Target: polyketide cyclase from Alteromonadales (the sequence may cover only one domain of the protein).

Target sequence: MISVNYQKTIKATPDQIFTKLIDHPNLDQLFNAKFEVVKEQNLNEPKGGKGCIRQVSILGVSFLEEIVTANNHEIRYRVLNNFPVKNHLGVISFLAQNDATTVNYTIECQSPWYLPRFLLRKLLSNDIRNCLNKLGAMYDPR

Starting binder sequence: QDIFDEFREELGDFYDEIIKEHYEEFKEWFKEKFGIDLPDEEILKLFKKFLRKNKKFYKKLFKYVLENDDD

Modelled complex:
């Protein structure tokens, strides 16, 4: 069982952060991967929101993720078909604090036998940290 | 980055670490997939063969993790 977490306070509103994180085709600005929407969101959901399925391509591997929840309080997403990880859940939550938002990012999953647990833990930990640091840099240029 | 200069030797030790960490998961997967309970020696041979056959992928994975480490 793998569980990774990273938290960062970003000088932006929850809506600004949510809009950035649900803009799936442009997520390569935050992740070292390619994202394509292959199924649009459910009826009456925001663009890229609940029910949206995206194809993620990284390290020569392509897989599908479903957006389970998407609003200005949180985004929840999961890897479909237990490939390349099992029982996956990603959760990004937003808490407004004055002129900023505290963003908390957690990923839980199980590594299959062909993905070394120690490398997958490090990969995921690096990815969420780099994502939130890049996101923060967009709103606080130094 | 010095790790890549000695990558061939460390890749052998890396495979031993994968086997130590995931052997039981592979054995369980194989039994579930094929319905056959092979001796441990044979299961181990199959696992090692899979890792070596996919050497390029594991090199890419290892390199990716190292290059994204924030140091």
């Amino acid at each position: 069982m793998i569980s990774v977490n990273y938290q960062k306070t970003i000088k932006a509103t929850p809506d600004q952060i949510f809009t950035k994180l649900i803009d799936h085709p442009n997520l390569d600005q935050l992740f070292n991967a390619k994202f394509e929407v292959v199924k649009e969101q459910n009826l009456n959901e925001p663009k890229g929101g609940k029910g949206c399925i995206r194809q993620v391509s990284i390290l020569g591997v392509s897989f599908l993720e479903e957006i389970v929840t998407a609003n200005n309080h949180e985004i929840r997403y999961r890897v479909l078909n237990n490939f390349p990880v099992k029982n996956h859940l990603g959760v990004i939550s937003f808490l407004a604090q004055n002129d900023a938002t505290t963003v908390n990012y957690t990923i839980e999953c199980q590594s299959p036998w062909y993905l070394p647990r120690f490398l997958l833990r490090k990969l995921l930990s690096n990815d969420i940290r780099n994502c939130l640091n890049k996101l923060g840099a967009m709103y606080d240029p130094r | 980055q010095d790790i890549f200069d000695e990558f061939r030797e460390e890749l052998g030790d890396f495979y031993d670490e994968i086997i130590k960490e995931h052997y039981e998961e592979f054995k369980e997967w194989f039994k579930e997939k094929f319905g056959i309970d092979l001796p441990d020696e044979e299961i181990l041979k199959l696992f090692k063969k899979f890792l070596r056959k996919n050497k390029k992928f594991y090199k890419k994975l290892f390199k990716y993790v190292l290059e994204n480490d924030d140091d």

All structures and outcomes described here are computed predictions, not laboratory measurements.

## Design 1: E21T

E21T in the binder's second helix leaves predicted affinity about the same. The glutamate lies against target R117 and F118 and hydrogen-bonds to their backbone, while the shorter threonine makes no lasting contact. Those bonds appear dispensable in this setting. The starting binder remains the parent, on which the next substitution is made.

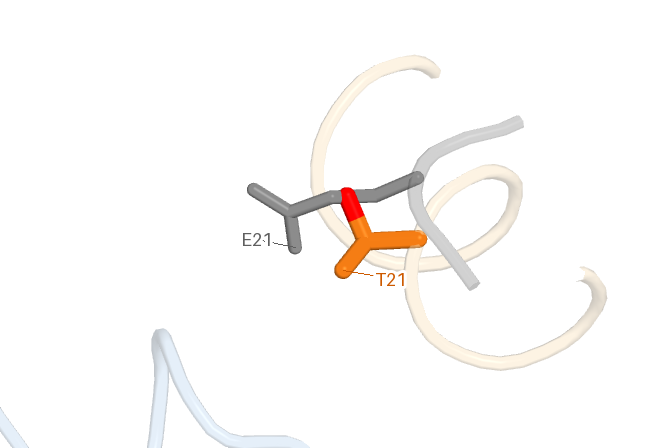
E21T with the old binder laid onto the new pose and no target residue near enough to draw; in the close-ups, old side chains are gray, new ones orange and target residues blue. Dashes in these pictures mark polar contacts in a single prediction; the text counts only contacts that most of the models share.

## Design 2: E21K

With E21K, the predicted effect is neutral. Lysine touches target F118 but loses the backbone hydrogen bonds. Binder E25 picks up a bond to the backbone of target R117, which may compensate. The parent is unchanged.

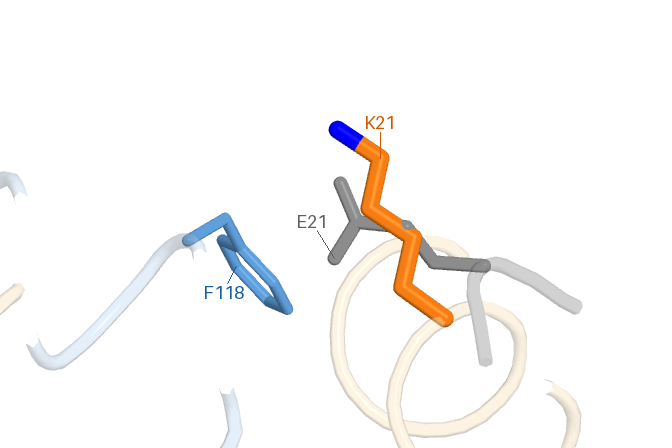
E21K beside target F118, with the old binder laid onto the new pose.

## Design 3: H22F

H22F, also in helix 2, gives a large predicted gain. Histidine contacts target W113, P116 and R117 and hydrogen-bonds to the backbone of L115 and R117. Phenylalanine gives up those bonds and settles against target W113, Y114 and P116. This stretch of loop is rich in rings, and a fully nonpolar ring probably suits it better than a polar one that is costly to remove from water. This design becomes the parent.

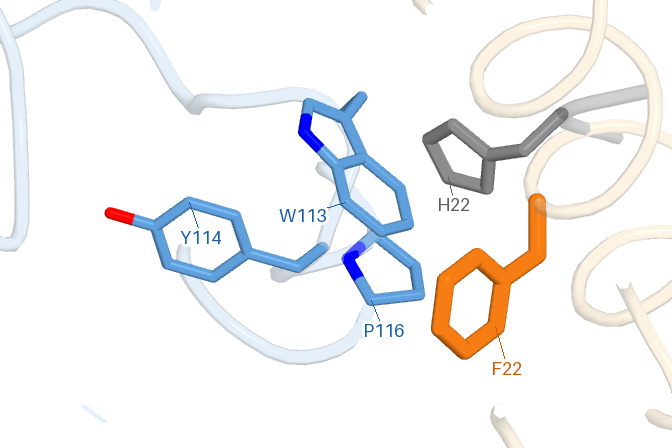
H22F with target W113, Y114 and P116, the old binder laid onto the new pose.

## Design 4: I18M and F22I

When I18M and F22I are combined, the modelled interface deteriorates sharply. Binder I18 spans target P116, F118 and L119, whereas methionine reaches only L119. Isoleucine at 22 keeps target P116 but loses W113 and Y114, and binder E21 loses a salt bridge to target R117. Thinner coverage of the hydrophobic patch is a likely cause, though the two substitutions cannot be separated. Neither is kept.

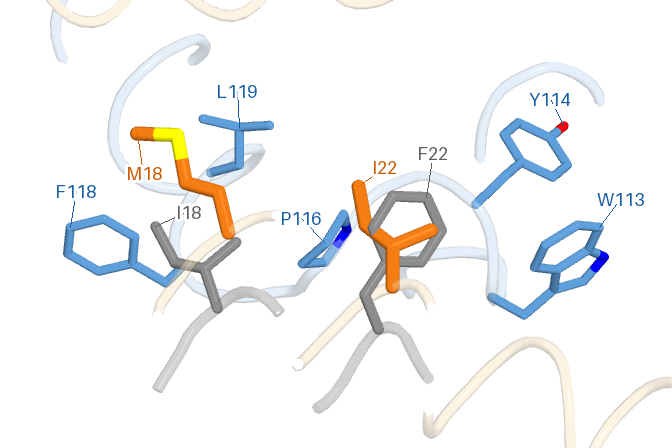
F22I and I18M with target W113, Y114, P116, F118 and L119.

## Design 5: N68Q

Predicted affinity holds steady with N68Q, at the end of helix 3. Glutamine still rests against target N126, but the backbone hydrogen bonds to N126 and R129 disappear. Binder L66 gains contact with target L119 and K122, possibly offsetting this. The parent stays.

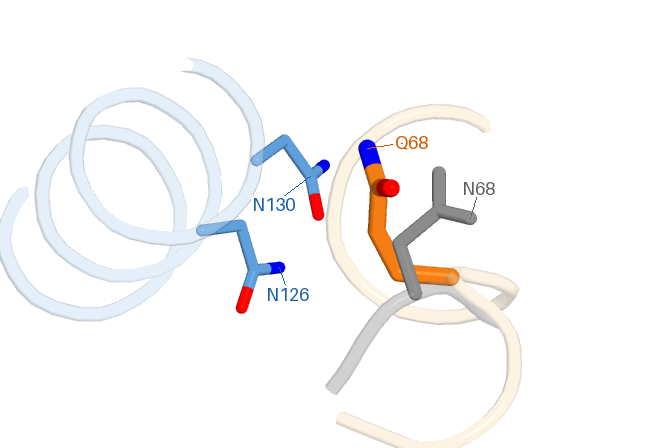
N68Q with target N126 and N130.

## Design 6: E25N

The binder carrying E25N is predicted to bind more tightly. Glutamate at this helix 2 position touches target W113 and forms a salt bridge with R117. Asparagine keeps the W113 contact and trades the salt bridge for a hydrogen bond to the W113 backbone. A short amide seems well placed to fasten the loop that binder F22 covers. A salt bridge also appears between binder D71 and target K122. E25N joins H22F in the parent.

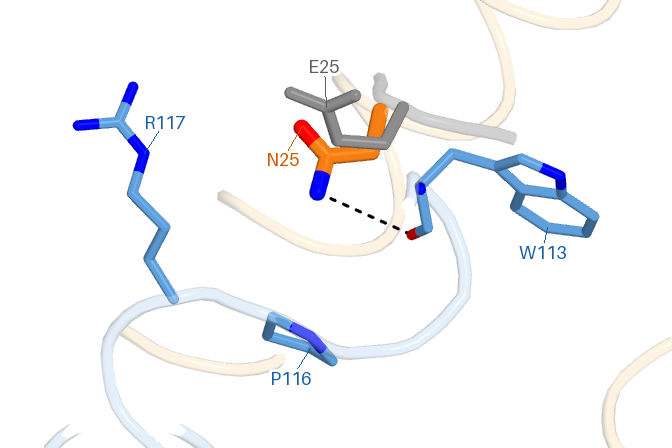
E25N with target W113, P116 and R117.

## Design 7: E21T and Y58G

Pairing E21T with Y58G produces a large predicted loss. In the parent, E21 bonds to the backbone of target R117 and F118, and Y58 in helix 3 bonds to that of target Y114. The variant cannot be placed reliably on the target, so its contacts are unknown. Glycine removes the tyrosine's bond and tends to destabilize helices, making it a suspect, but E21T may also matter more in this parent than it did at first. Both are dropped.

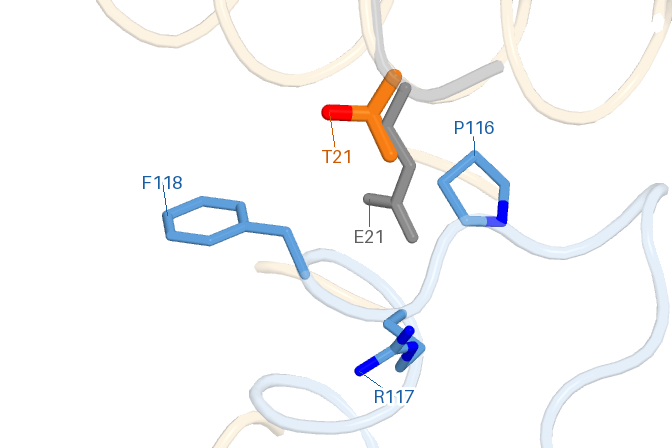
E21T with target P116, R117 and F118, the variant laid onto the earlier design's pose.

## Design 8: N25F

Predicted affinity is much lower with N25F. Phenylalanine touches target W113 and P116 but cannot make the asparagine's hydrogen bond to the W113 backbone. Although an aromatic ring is favored at binder position 22, this position seems to need a small polar group. The parent keeps N25.

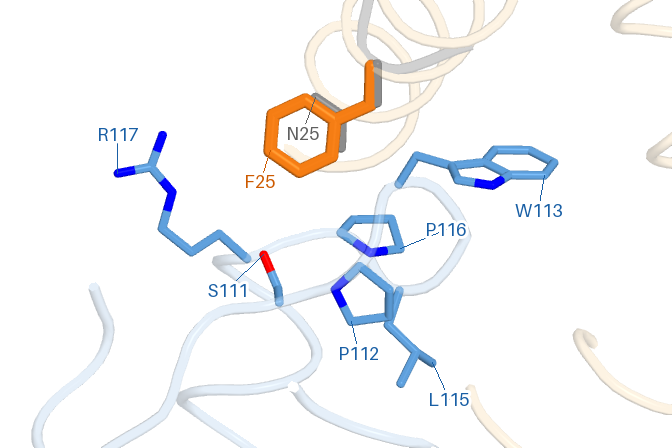
N25F with target S111, P112, W113, L115, P116 and R117.

## Design 9: F26Y

F26Y makes no appreciable predicted difference. Either ring leans on target W113 from helix 2, and the added hydroxyl finds no partner on the target. The salt bridge from binder D71 to target K122 vanishes without evident cost, suggesting that it contributes little. F26 is retained.

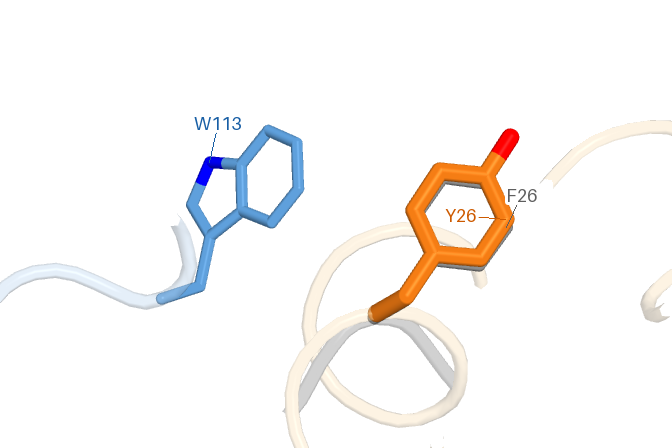
F26Y beside target W113.

## Design 10: F50Y and N68D

Together, F50Y and N68D leave the modelled interface about as good as the parent's. Tyrosine at 50, in helix 3, preserves the contact with target W113. Aspartate at 68 only grazes target R129, where asparagine had hydrogen bonds to N126, R129 and N130. This polar edge appears forgiving. Neither substitution is carried forward.

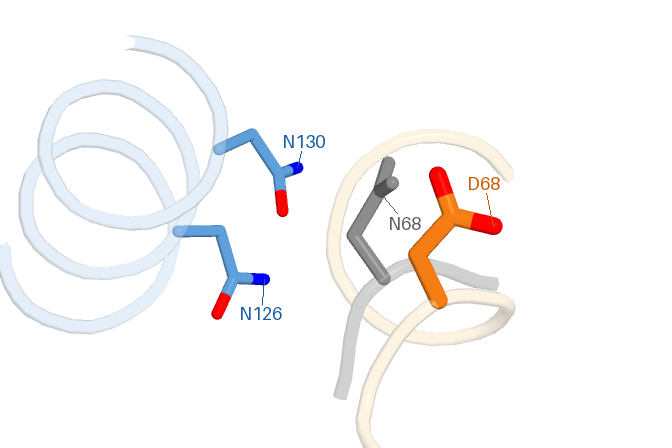
N68D with target N126 and N130.

## Design 11: D70N

D70N, in the binder's C-terminal tail, brings neither a predicted gain nor a loss. Asparagine stays against target R129 but lacks the charge for the aspartate's salt bridge. Ion pairs on a flexible tail compete with water, which may explain why this one matters so little. The parent is unchanged.

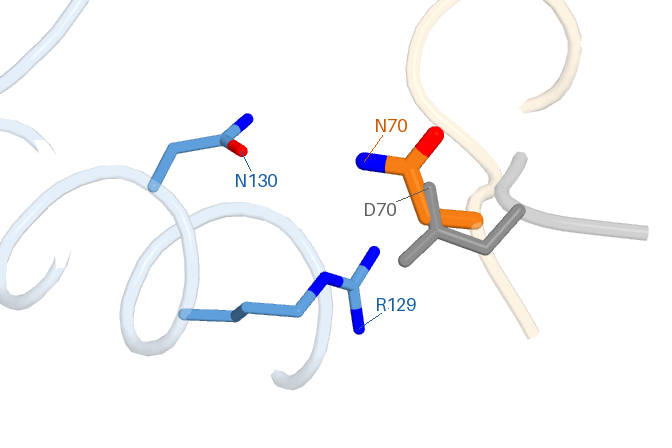
D70N with target R129 and N130.

## Design 12: E21K

Made in the parent that carries H22F and E25N, E21K has a negative predicted effect. Glutamate touches target P116 and R117 and bonds to the backbone of R117 and F118, while lysine holds no stable contact. Binder N25 also loses its bond to target W113.

The same substitution is neutral in design 2, where binder H22 and E25 are still available to engage target R117. With both replaced, the interface plausibly depends more on E21, which is retained.

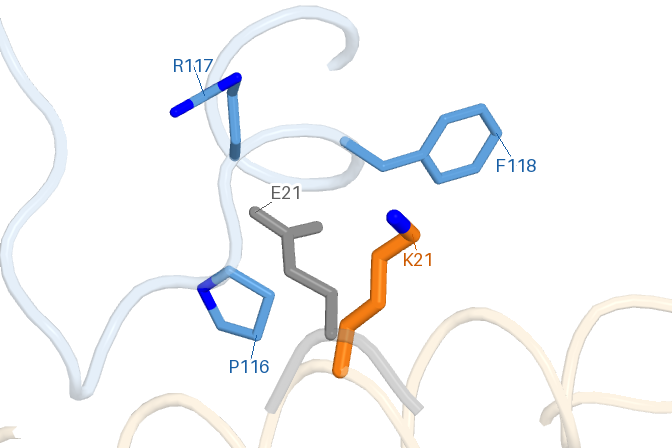
E21K with target P116, R117 and F118.

## Design 13: F14Y and I18V

With F14Y and I18V in helix 2, the modelled interface improves. Tyrosine lies against target F118 and K122, as phenylalanine does. Valine keeps the isoleucine's contacts with target F118 and L119 and also touches P116. The smaller side chain may let the helix sit more snugly, but the contacts change little and neither substitution is tested alone. Both enter the parent.

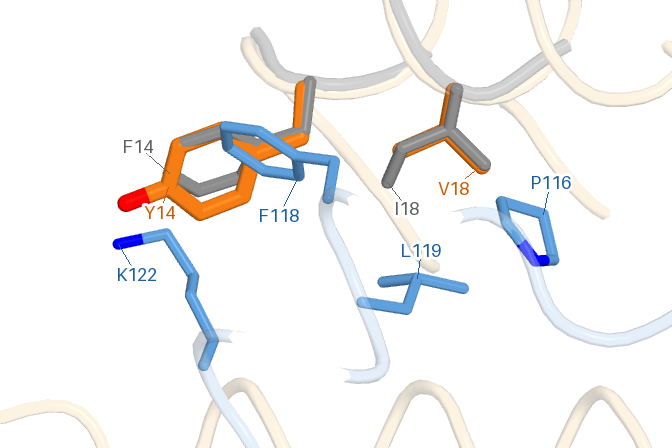
I18V and F14Y with target P116, F118, L119 and K122.

## Design 14: Y58L

The Y58L design is predicted to bind far more weakly. Leucine cannot replace the tyrosine's hydrogen bond to the backbone of target Y114 and makes no persistent target contact. Other helix 3 contacts go too: binder F57 with target L115, binder L61 with target L59, and binder Y64 with target D127. The tyrosine probably helps position the whole helix, consistent with design 7. It stays in the parent.

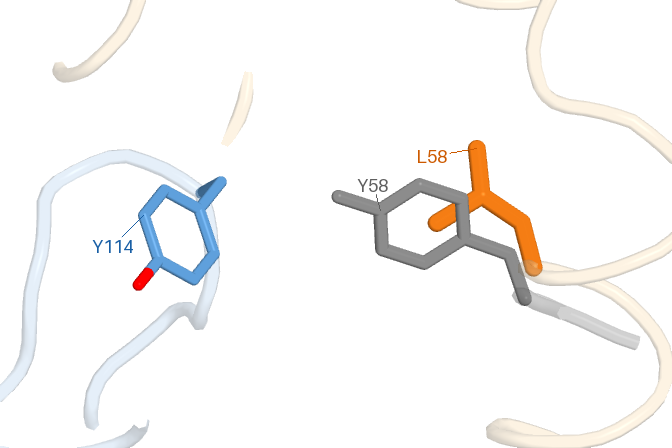
Y58L beside target Y114.

## Design 15: N68Q and D71N

N68Q with D71N leaves predicted binding essentially where it was. Glutamine loses the backbone hydrogen bonds to target N126 and R129, keeps touching N126 and bonds to N130. Binder position 71 has no regular partner as either residue. The C-terminal end again looks tolerant, and the parent stands.

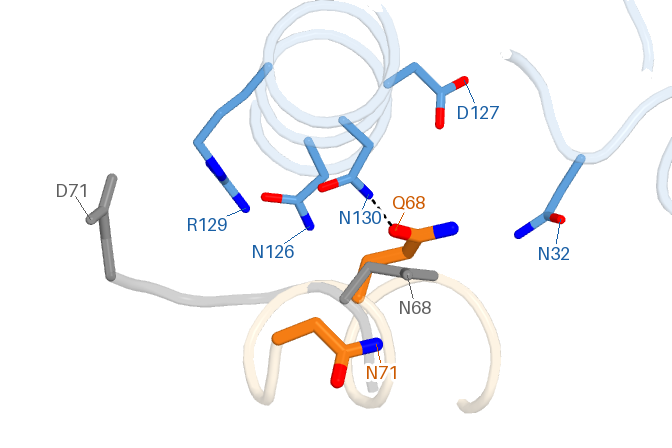
N68Q and D71N with target N32, N126, D127, R129 and N130.

## Design 16: Y14E and N25E

Combining Y14E and N25E leads to a large predicted loss. Glutamate at 14 abandons the tyrosine's contacts with target F118 and K122. Glutamate at 25 leaves target W113 and bonds to the backbone of R117 and F118, while binder E21 loses its own bond to R117. Reversing design 6 probably accounts for part of the loss, and uncovering target F118 may add to it, but their shares are unknown. Neither is kept.

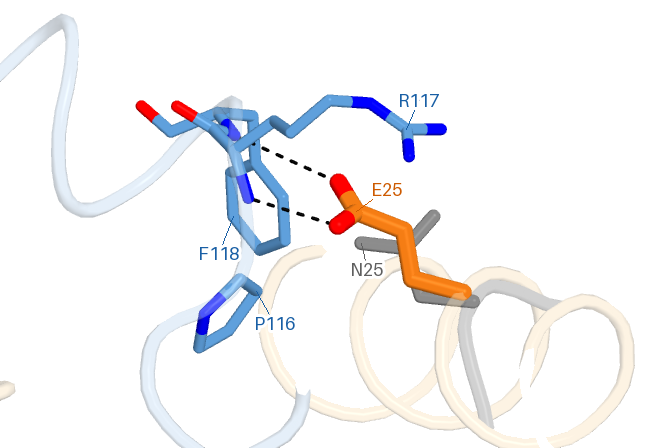
N25E with target P116, R117 and F118, the old binder laid onto the new pose.

## Design 17: F50Y and D71Y

For F50Y with D71Y, the predicted effect is negligible. Position 50 meets target W113 with either ring, and position 71 remains without a steady partner even as tyrosine. With nothing new at these contacts, the parent is retained.

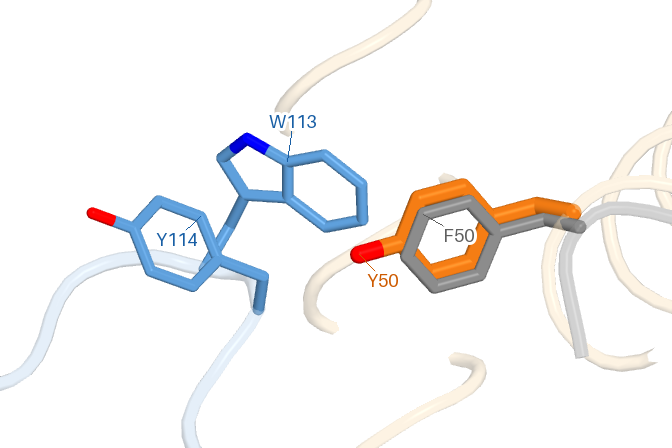
F50Y with target W113 and Y114.

## The resulting binder

The best design overall is design 13, which carries F14Y, I18V, H22F and E25N. Its predicted affinity is much higher than that of the starting binder, and its interface is modelled with confidence.

Final sequence: QDIFDEFREELGDYYDEVIKEFYENFKEWFKEKFGIDLPDEEILKLFKKFLRKNKKFYKKLFKYVLENDDD

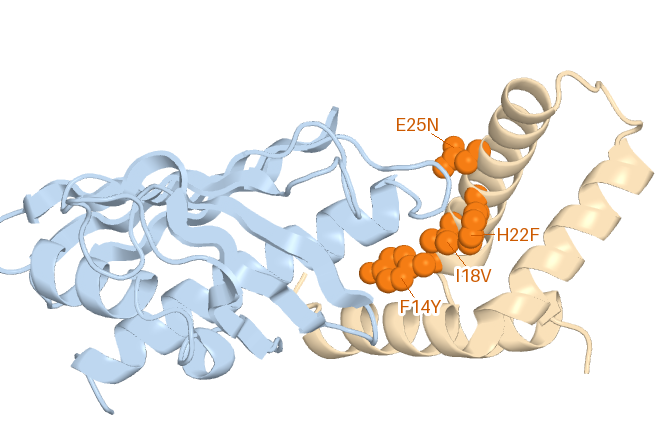
The whole final complex, with the target pale blue, the binder pale orange and side chains that differ from the start as orange spheres.

## What this target wants from a binder

The predictions favor nonpolar cover over the target's W113–L119 segment. Phenylalanine at binder position 22 gives the largest gain, and binder F26, W29 and F50 join it around target W113, with tyrosine tolerated at 26 and 50. An aromatic residue at 14 and a small branched one at 18 are favored over target F118 and L119, though the evidence comes from paired substitutions.

Within this patch, the predictions favor hydrogen bonds to the target backbone: asparagine at 25 for target W113, tyrosine at 58 for target Y114 and, once F22 and N25 are present, glutamate at 21 for target R117 and F118. Binder F57, L61, F62, Y64 and V65 extend the modelled interface along helix 3, but are never varied.

The predictions argue against leucine at 58, phenylalanine or glutamate at 25, and lysine at 21 in the improved binder. The pairs I18M/F22I, E21T/Y58G and Y14E/N25E are also best avoided. The substitutions tried at 68, 70 and 71 make little predicted difference, so polar contacts at the binder's tail look less valuable than a close fit around the target's W113 loop.